# Side-chain changes in a minibinder against a NIPSNAP protein

The target is a NIPSNAP protein from Bacteroidota.

Target sequence: MKKVFLVLLLIPLLGTAQTKTVLTTNLVFAKNDKAALFEKALASHVQKYHTGDLSWRVWTIESGPNFGGYLLVEGPNTWDALDGRGDISTAHTADWNNNVMPLIEGRGEGGYYVYQPDLSTVQLTDYAAKATINHITANPGKIANVQELIKKMKKVWEAGKESVAVYMLNSSGEPGYIIVTRLKDGLKELSADYRKPLAARFDEVNGTGSFDAWLKDYADAVKVRWTELIFFNPNLSSK

Starting binder: MNRGLSRAARRALARRQRARARRALVRLVREHPGSERNRIALELFDRNPMHDGDDDMLFLREAGFSDEFLREVERS

In silico complex, binder last:
Amino acid sequence: MKKVFLVLLLIPLLGTAQTKTVLTTNLVFAKNDKAALFEKALASHVQKYHTGDLSWRVWTIESGPNFGGYLLVEGPNTWDALDGRGDISTAHTADWNNNVMPLIEGRGEGGYYVYQPDLSTVQLTDYAAKATINHITANPGKIANVQELIKKMKKVWEAGKESVAVYMLNSSGEPGYIIVTRLKDGLKELSADYRKPLAARFDEVNGTGSFDAWLKDYADAVKVRWTELIFFNPNLSSK
Amino acid sequence: MNRGLSRAARRALARRQRARARRALVRLVREHPGSERNRIALELFDRNPMHDGDDDMLFLREAGFSDEFLREVERS
């Protein structure tokens, strides 16, 4: 009798095994007039060395301050898997250093991003070919306030059936989130005519006057915000 | 195909578009001095160090400004 209850209690614990929620990102720029050579070398490298749990999703940056860059996204993984990743192999490192690196002009910041299911409207893997990334950092002591702002906006996303994945920035530096809006209908979702104005949609869901209150709280809590448009490039990505 | 503009040329264009958007916001604040939304929008607009023309238009759209206002900003 008592041993049977212990076995039943252990079954739920086995069902809570670690979920792959961590994305590793890198931003690179091709040398002037070398984009075609860079893409050929990158595609060869990615498709040879970045398979399975090491798969890459490669995006081109189509708007914003990093326009023309390539966003290299590995994962999702667990933290344990990342600790054990290493350099993959000597052959991988040699290929990167000898064939890809010479065609790179500059690098931006990389990072670790942790998927937040409670702030998102879709599963991590519910991808689209085009997306926007809204980057948000919090004022000191305001990260919990930013989280609450996102929770209220999530209700609006749900009501509009918007496909939104939220990730927490989990590296050194300022705390923040990225909000990835997956443009399932493509670029037409960016048109002013695609949806009613946000203020109206927000008030319908959260109550009259609630958007103006939310915007006040946003101004108090958010230090930096900026947005970029990204396109998935299957030819540069893992299978 | 490439977009035909260098990164530097694209940033210069974005700075011009940002200046137009800012002038329009300043006009709205002057014309509607009781609108807290307009004042807060201008404050947020000025505090974003990563501003770019495309980001500025996305911000204005998300802040609930009218289609007519957005089209006027793009033309000015």
């Amino acid at each position: 009798m008592k041993k049977v209850f212990l076995v039943l209690l252990l079954i739920p614990l086995l069902g809570t095994a670690q979920t792959k929620t961590v994305l590793t990102t890198n931003l690179v720029f091709a040398k002037n007039d070398k984009a075609a050579l860079f893409e050929k070398a990158l595609a060869s490298h990615v498709q040879k060395y970045h398979t399975g749990d090491l798969s890459w999703r490669v995006w081109t940056i189509e708007s914003g301050p990093n326009f023309g860059g390539y966003l290299l996204v590995e994962g999702p993984n667990t933290w344990d898997a990342l600790d054990g990743r290493g350099d993959i192999s000597t052959a991988h490192t040699a290929d990167w250093n000898n064939n890809v690196m010479p065609l790179i002009e500059g690098r931006g910041e990389g990072g670790y991003y942790v998927y937040q299911p409670d702030l998102s409207t879709v599963q991590l893997t519910d991808y689209a070919a085009k997306a926007t990334i809204n980057h948000i950092t919090a004022n000191p002591g305001k990260i919990a306030n930013v989280q609450e702002l996102i929770k209220k906006m999530k209700k609006v996303w749900e009501a509009g059936k918007e496909s939104v994945a939220v990730y927490m920035l989990n590296s050194s530096g300022e705390p923040g989130y990225i909000i990835v809006t997956r443009l399932k209908d493509g670029l037409k979702e960016l048109s002013a005519d695609y949806r009613k104005p946000l203020a109206a949609r927000f008030d319908e869901v959260n109550g009259t006057g609630s958007f103006d209150a939310w915007l006040k709280d946003y101004a108090d809590a958010v230090k930096v915000r900026w947005t970029e448009l990204i396109f998935f490039n299957p030819n540069l990505s893992s299978k | 195909m490439n977009r035909g503009l260098s990164r530097a040329a694209r940033r210069a264009l974005a700075r011009r578009q940002r200046a137009r958007a800012r002038r329009a916001l300043v006009r709205l604040v002057r014309e509607h001095p009781g609108s807290e939304r307009n004042r807060i929008a201008l404050e947020l607009f000025d505090r974003n160090p990563m501003h770019d023309g495309d980001d500025d238009m996305l911000f204005l759209r998300e802040a609930g400004f009218s289609d007519e206002f957005l089209r006027e900003v793009e033309r000015s």

All structures and effects on binding described here are computed, not measured.

## Helices 3 and 4

The first step is D54→F, in binder helix 3, where the aspartate touches only target S63. The predicted effect on binding is strongly favorable. The phenylalanine keeps that contact and reaches target T132, L190, T227, E228 and L229, probably burying surface that a short, charged side chain covers poorly. This variant becomes the reference, the design on which changes are made and judged until a better one replaces it.

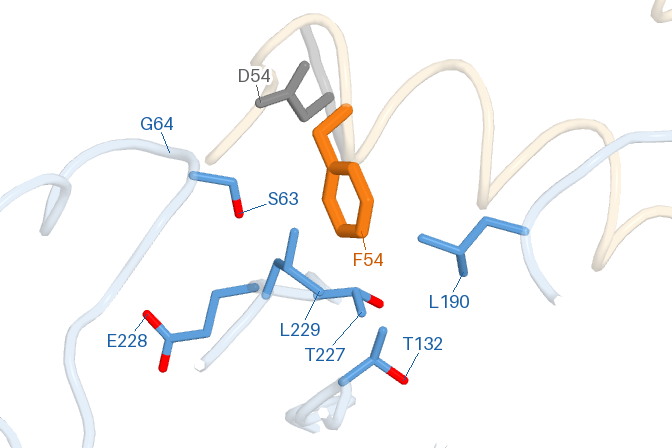
D54→F, with the old side chain gray, the new one orange and target residues, including S63, L190 and L229, blue. These views use one predicted model apiece and draw its polar contacts as dashes; the text follows the consensus of the predictions, so the two can differ.

Next comes L58→A/D67→R. Binder L58 rests against target T227, and D67, in helix 4, against target P197. The modelled hold on the target is tighter, and both changes are carried forward. A58 still meets T227, while R67 adds hydrogen bonds to the target backbone at A192 and R195. A positive charge may also suit nearby target D193, although neither change is tested alone.

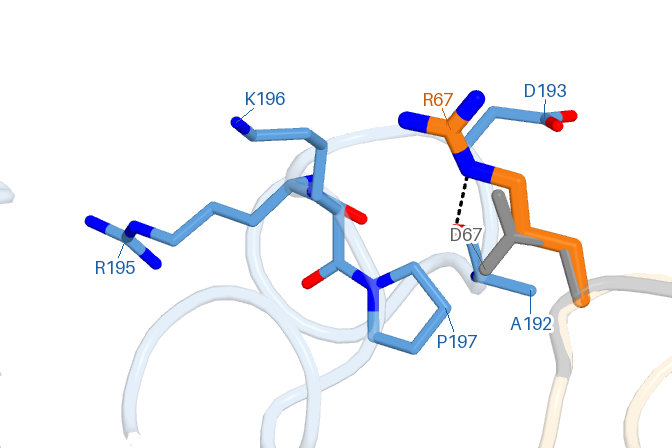
D67→R beside target A192, D193, R195 and P197.

## Helix 2 and the end of helix 3

I40→Q replaces a helix 2 isoleucine lying against target L215 and K216. Predicted association seems to hold steady, and the reference stays. The glutamine keeps both contacts, reaches target A219 and hydrogen-bonds to the K216 backbone. That bond may only repay the cost of taking an amide out of water.

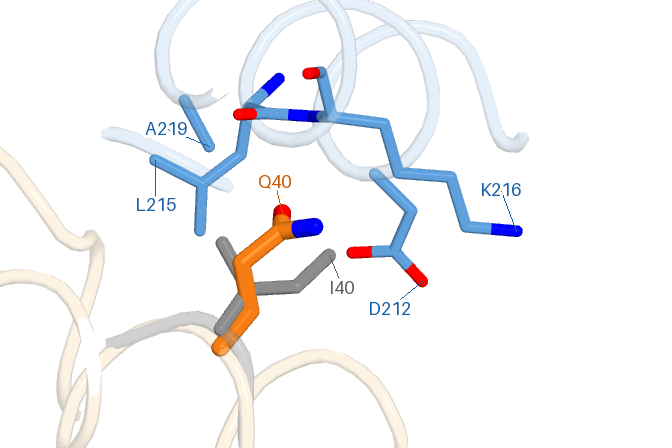
I40→Q against target L215, K216 and A219.

In R47→L/R61→K/A63→Q, both arginines start out hydrogen-bonded to the target backbone, R47 at A219 and V222, R61 at L190. Binder A63 grazes target F211 and L215. Computed binding strength is lower than for the reference. L47 has no lasting partner, K61 keeps its bond but no longer lies against L190, and Q63 remains peripheral. Binder I40 and L44 also lose target L215, so a less well seated helix 2 may contribute.

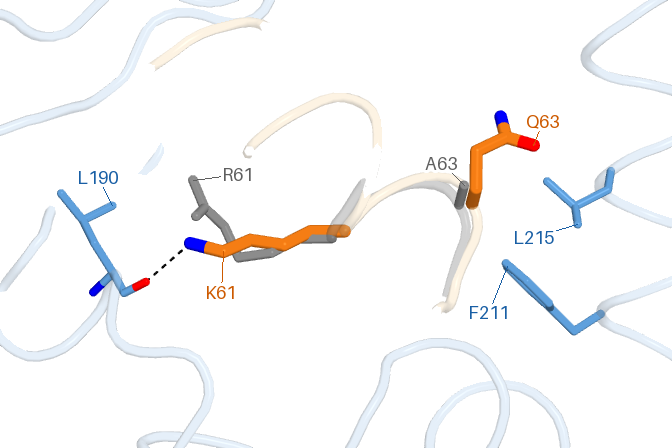
R61→K/A63→Q near target L190, F211 and L215.

## The turn into helix 4

G64→Y changes a binder loop glycine that skims target P197, L198, A199 and F211. The variant is predicted to bind far less strongly. The tyrosine only brushes A199, binder L44 loses target L215, and binder E62 loses its bonds to target R225 and T227. Glycine permits backbone angles and close approaches that other residues resist, and this turn probably needs one or both.

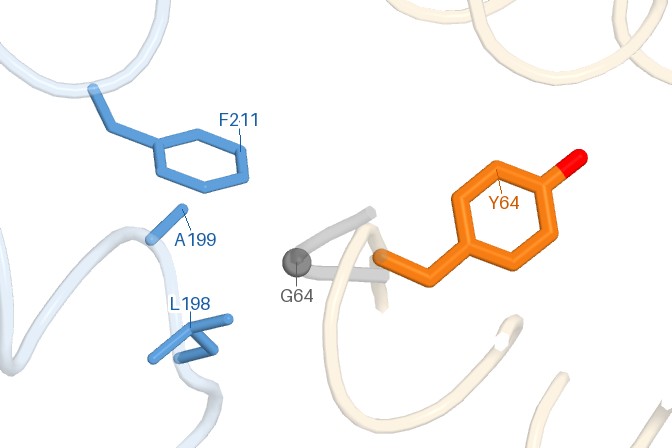
Binder G64→Y near target L198, A199 and F211.

V26→A/R67→S/S76→D alters two binder residues with no stable target contact, along with R67, which bonds to target A192 and R195. The prediction shows essentially no effect on binding. S67 retains the A192 backbone bond and gives up the one to R195, suggesting that arginine's reach and charge are dispensable here.

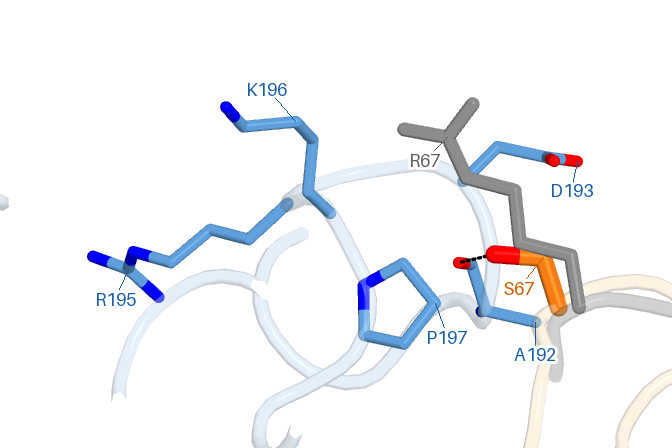
R67→S beside target A192, R195 and P197.

## Helices 2 and 3 at the target strand

R47→L/F54→H/D55→S removes the arginine bonded to target A219 and V222, and the phenyl ring beside target L190 and L229. It also replaces D55, which forms a salt bridge with target R225, touches W226 and bonds to the T227 backbone. The predicted hold is much looser. H54 keeps most of the ring's neighbors, S55 keeps the backbone bond without the salt bridge, and L47 merely grazes target K223. Lost charge pairing and a more polar ring are both plausible causes.

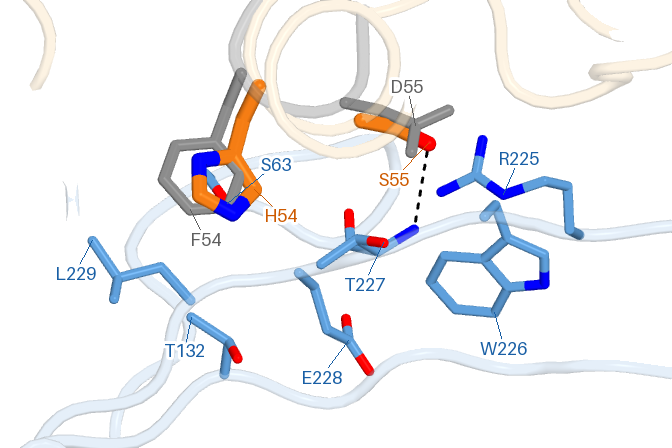
F54→H/D55→S near target S63 and R225 to L229.

L44→N/F54→N/D55→T revisits that helix 3 pair and adds L44, which nestles against target L215, Y218 and A219. Modelled association deteriorates sharply. N44 loses L215, N54 reaches only target S63, and T55 lacks the salt bridge to target R225. Small polar residues probably sacrifice too much buried surface and charge pairing for a new hydrogen bond to S63 to compensate.

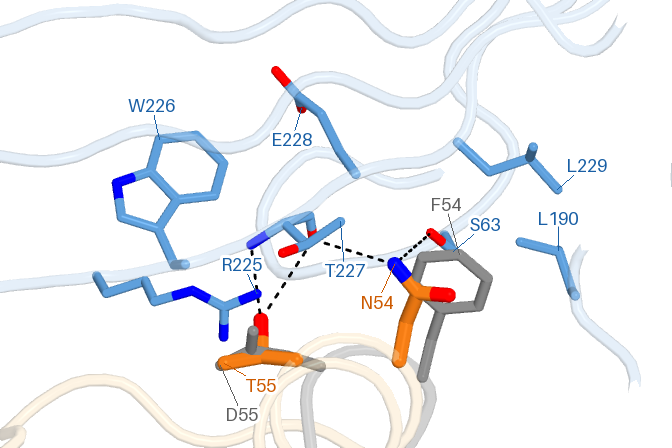
F54→N/D55→T with target S63, R225, W226 and T227.

L44→R/P49→R/D55→P changes the same leucine and aspartate, plus a loop proline touching target V224. Predicted binding strength falls far below that of the reference. The binder cannot be placed reliably, so there are no new contacts to interpret. Proline may disturb helix 3, and the added arginines may be unwelcome near target K223 and R225.

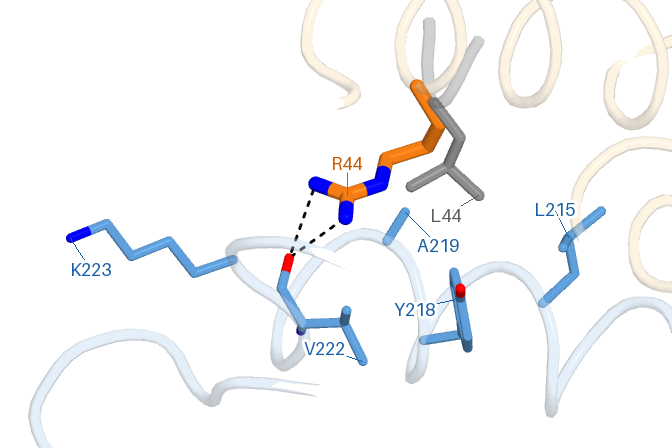
L44→R with target L215, Y218 and A219.

I40→V/F54→L/D55→L shortens the residue lying on target L215 and K216, and puts leucines in place of the ring and aspartate flanking target T227. The variant is expected to bind much less strongly. V40 loses K216, L54 touches only target L190, and L55 meets target S63, T227 and E228 without the salt bridge or backbone bond. Nonpolar contact apparently cannot replace the aspartate's interactions, though the other changes may share the blame.

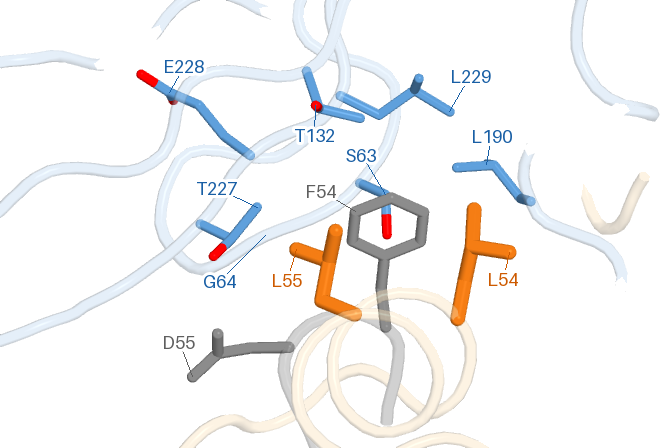
F54→L/D55→L among target S63, L190, T227 and E228.

R47→E reverses the charge of the helix 2 residue bonded to target A219 and V222. The computed effect on binding is negligible, although E47 finds no regular partner. Those bonds therefore seem expendable, which hints that the losses in steps containing R47→L come mainly from the accompanying changes.

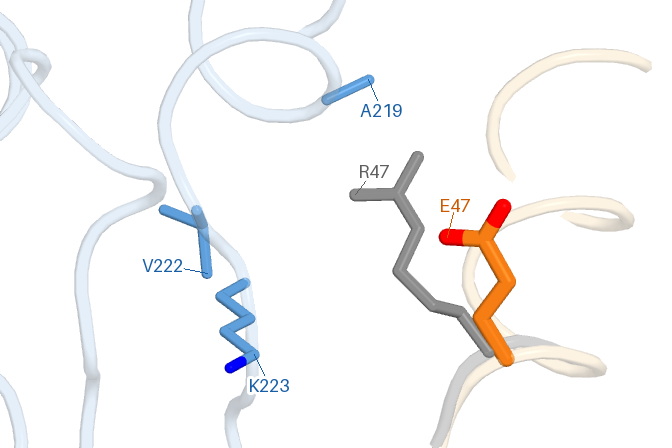
R47→E near target A219, V222 and K223.

In F59→E/R61→I/F65→V, binder F59 initially leans on target R225, R61 bonds to target L190, and F65 brushes target P197. The modelled hold is far looser. No dependable arrangement of the complex emerges, leaving the cause open. One possibility is that the phenylalanines support the binder's own fold.

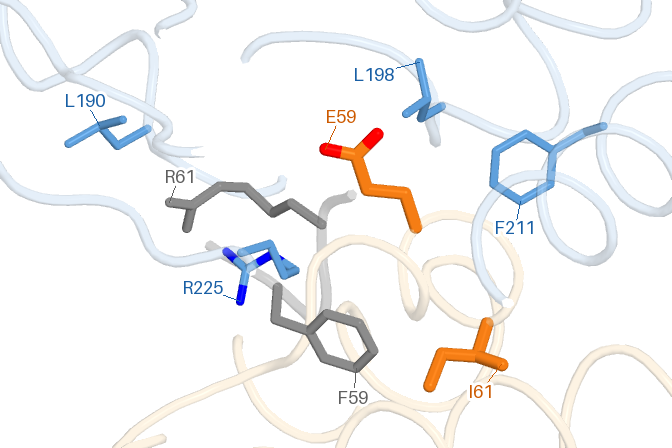
F59→E/R61→I, laid onto the reference's pose, near target L190, F211 and R225.

## The loops flanking helix 3

N48→L/D56→T/F65→M changes lightly engaged residues: N48 skims target R225 and W226, D56 has no consistent contact, and F65 grazes target P197. Predicted association improves, and all three changes enter the reference. L48 lies against target V224 and R225, while T56 and M65 gain no contacts. Nearby, binder H51 settles against target P65 and W226. A better seated loop is a reasonable explanation, but the credit cannot be assigned to one change.

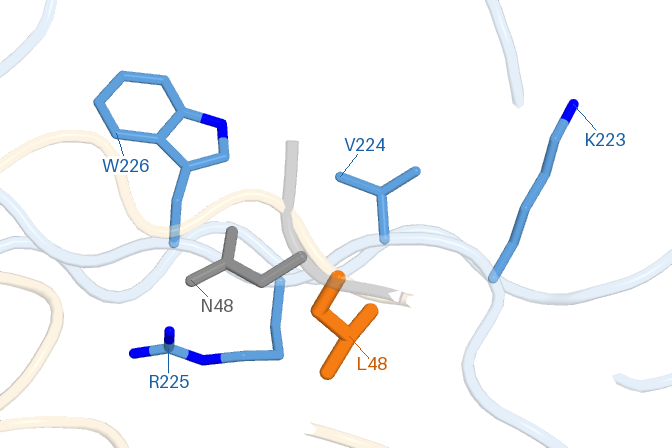
N48→L along target K223 to W226.

E36→P/D52→F/A63→M replaces a loop aspartate bonded to the backbone of target G64. Binder E36 only skims target K216, as A63 does target F211 and L215. Computed binding strength is lower than for the new reference. F52 trades the bond for contact with target G64 and P65, M63 reaches target L215 and Y218, and P36 grazes target D212. The lost bond or a proline in helix 2 may outweigh the added packing.

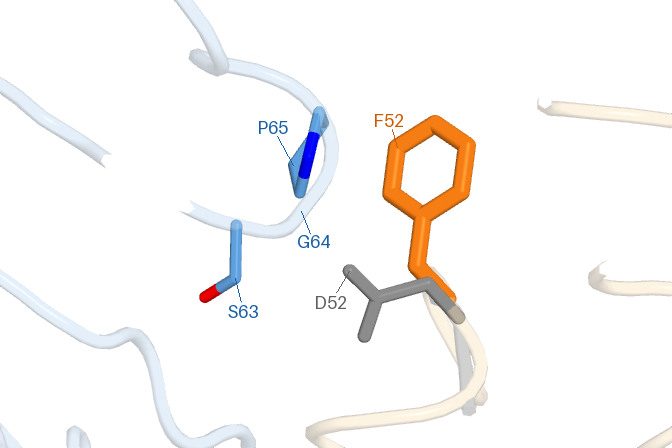
D52→F beside target S63, G64 and P65.

P49→F/F54→L changes the proline on target V224 and the broadly engaged ring of helix 3. The variant is predicted to bind about as strongly as the reference. F49 only brushes target R225, while L54 retains target S63, T227 and L229. Leucine thus seems adequate in this setting, which points toward D55→L as a likely liability in I40→V/F54→L/D55→L.

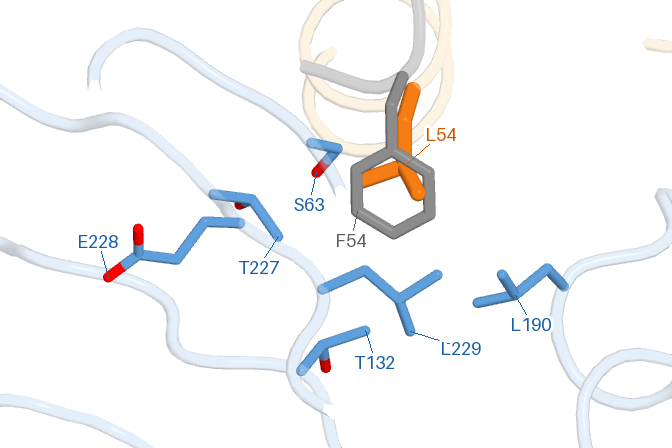
F54→L among target S63, L190, T227 and L229.

## The N-terminus and helix 4

R3→I/R67→T removes arginines that form salt bridges with target E62 and D193, respectively. No appreciable effect on binding is predicted. I3 makes no persistent contact, and T67 simply rests on target A192. These charge pairs probably add little because water competes for them.

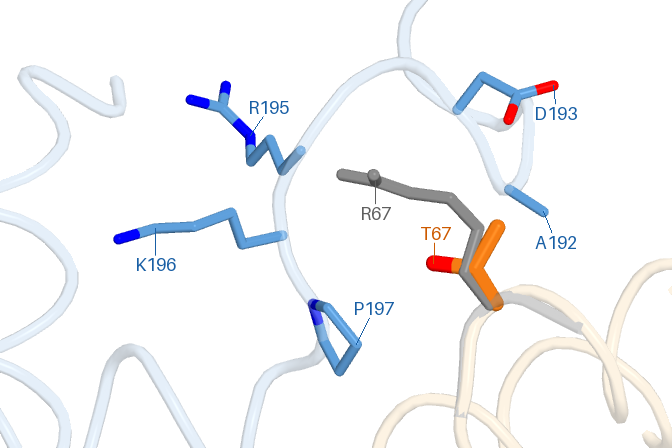
R67→T beside target A192, D193 and R195.

## The loop between helices 2 and 3

In P49→E/H51→Y/G53→N, binder P49 starts against target V224 and H51 against target P65 and W226, while G53 has no regular partner. The modelled hold is neither tighter nor looser. Y51 keeps the histidine's contacts, E49 skims target R225, and N53 stays unengaged. Either ring seems to serve at position 51, and P49 again appears replaceable.

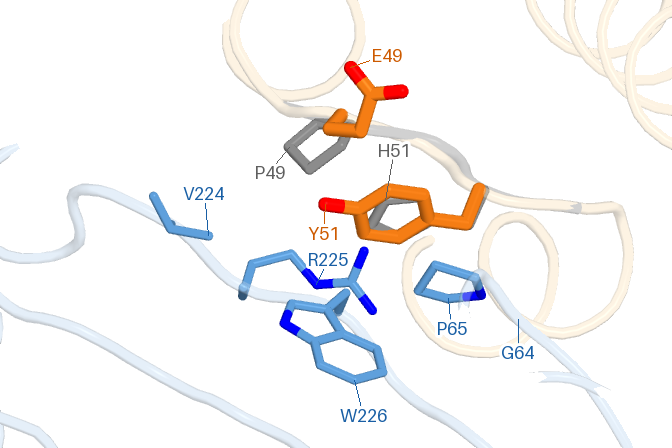
P49→E/H51→Y near target P65, V224, R225 and W226.

L48→Q/H51→L/S66→Y replaces the leucine on target V224 and R225, the histidine on target P65 and W226, and a serine grazing target P197. Predicted association deteriorates greatly. Yet Q48 and L51 keep those neighbors, Q48 adds backbone bonds to target K223 and R225, and Y66 meets target A192. Binder E62 does lose its hold on target Y218, but the contacts do not clearly explain so large a drop.

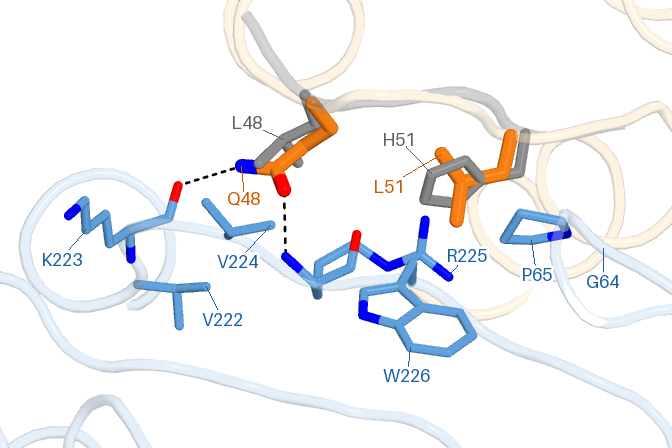
L48→Q/H51→L with target P65 and K223 to W226.

## The whole interface

The best design overall carries N48→L/D54→F/D56→T/L58→A/F65→M/D67→R and is predicted to bind far more strongly than the start.

Final binder: MNRGLSRAARRALARRQRARARRALVRLVREHPGSERNRIALELFDRLPMHDGFDTMAFLREAGMSREFLREVERS

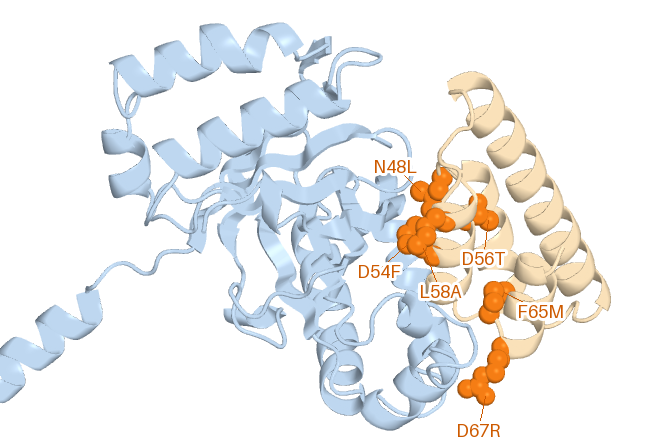
The final complex, with the target pale blue, the binder pale orange and side chains that differ from the start as orange spheres.

The predictions favor a binder anchored along the target strand from V224 to L229. The clearest preference is for a large hydrophobic side chain at binder position 54: phenylalanine, or leucine in one combination. Beside it they favor D55, paired with target R225 and bonded to the T227 backbone. Every variant lacking this aspartate fares far worse, though none changes it alone.

Around that center, the predictions favor glycine at binder position 64. With less certainty, because the changes come in groups, they favor leucines at 44 and 48, a ring at 51, aspartate at 52 and phenylalanine at 59. Binder positions 3, 40, 47, 49 and 67 each accept quite different side chains.

They argue against small polar residues at binder position 54, bulk at 64 and, more tentatively, prolines within the helices. Extra hydrogen bonds or peripheral salt bridges do not reliably tighten predicted binding, so the hydrophobic anchor and its neighboring charge pair take priority.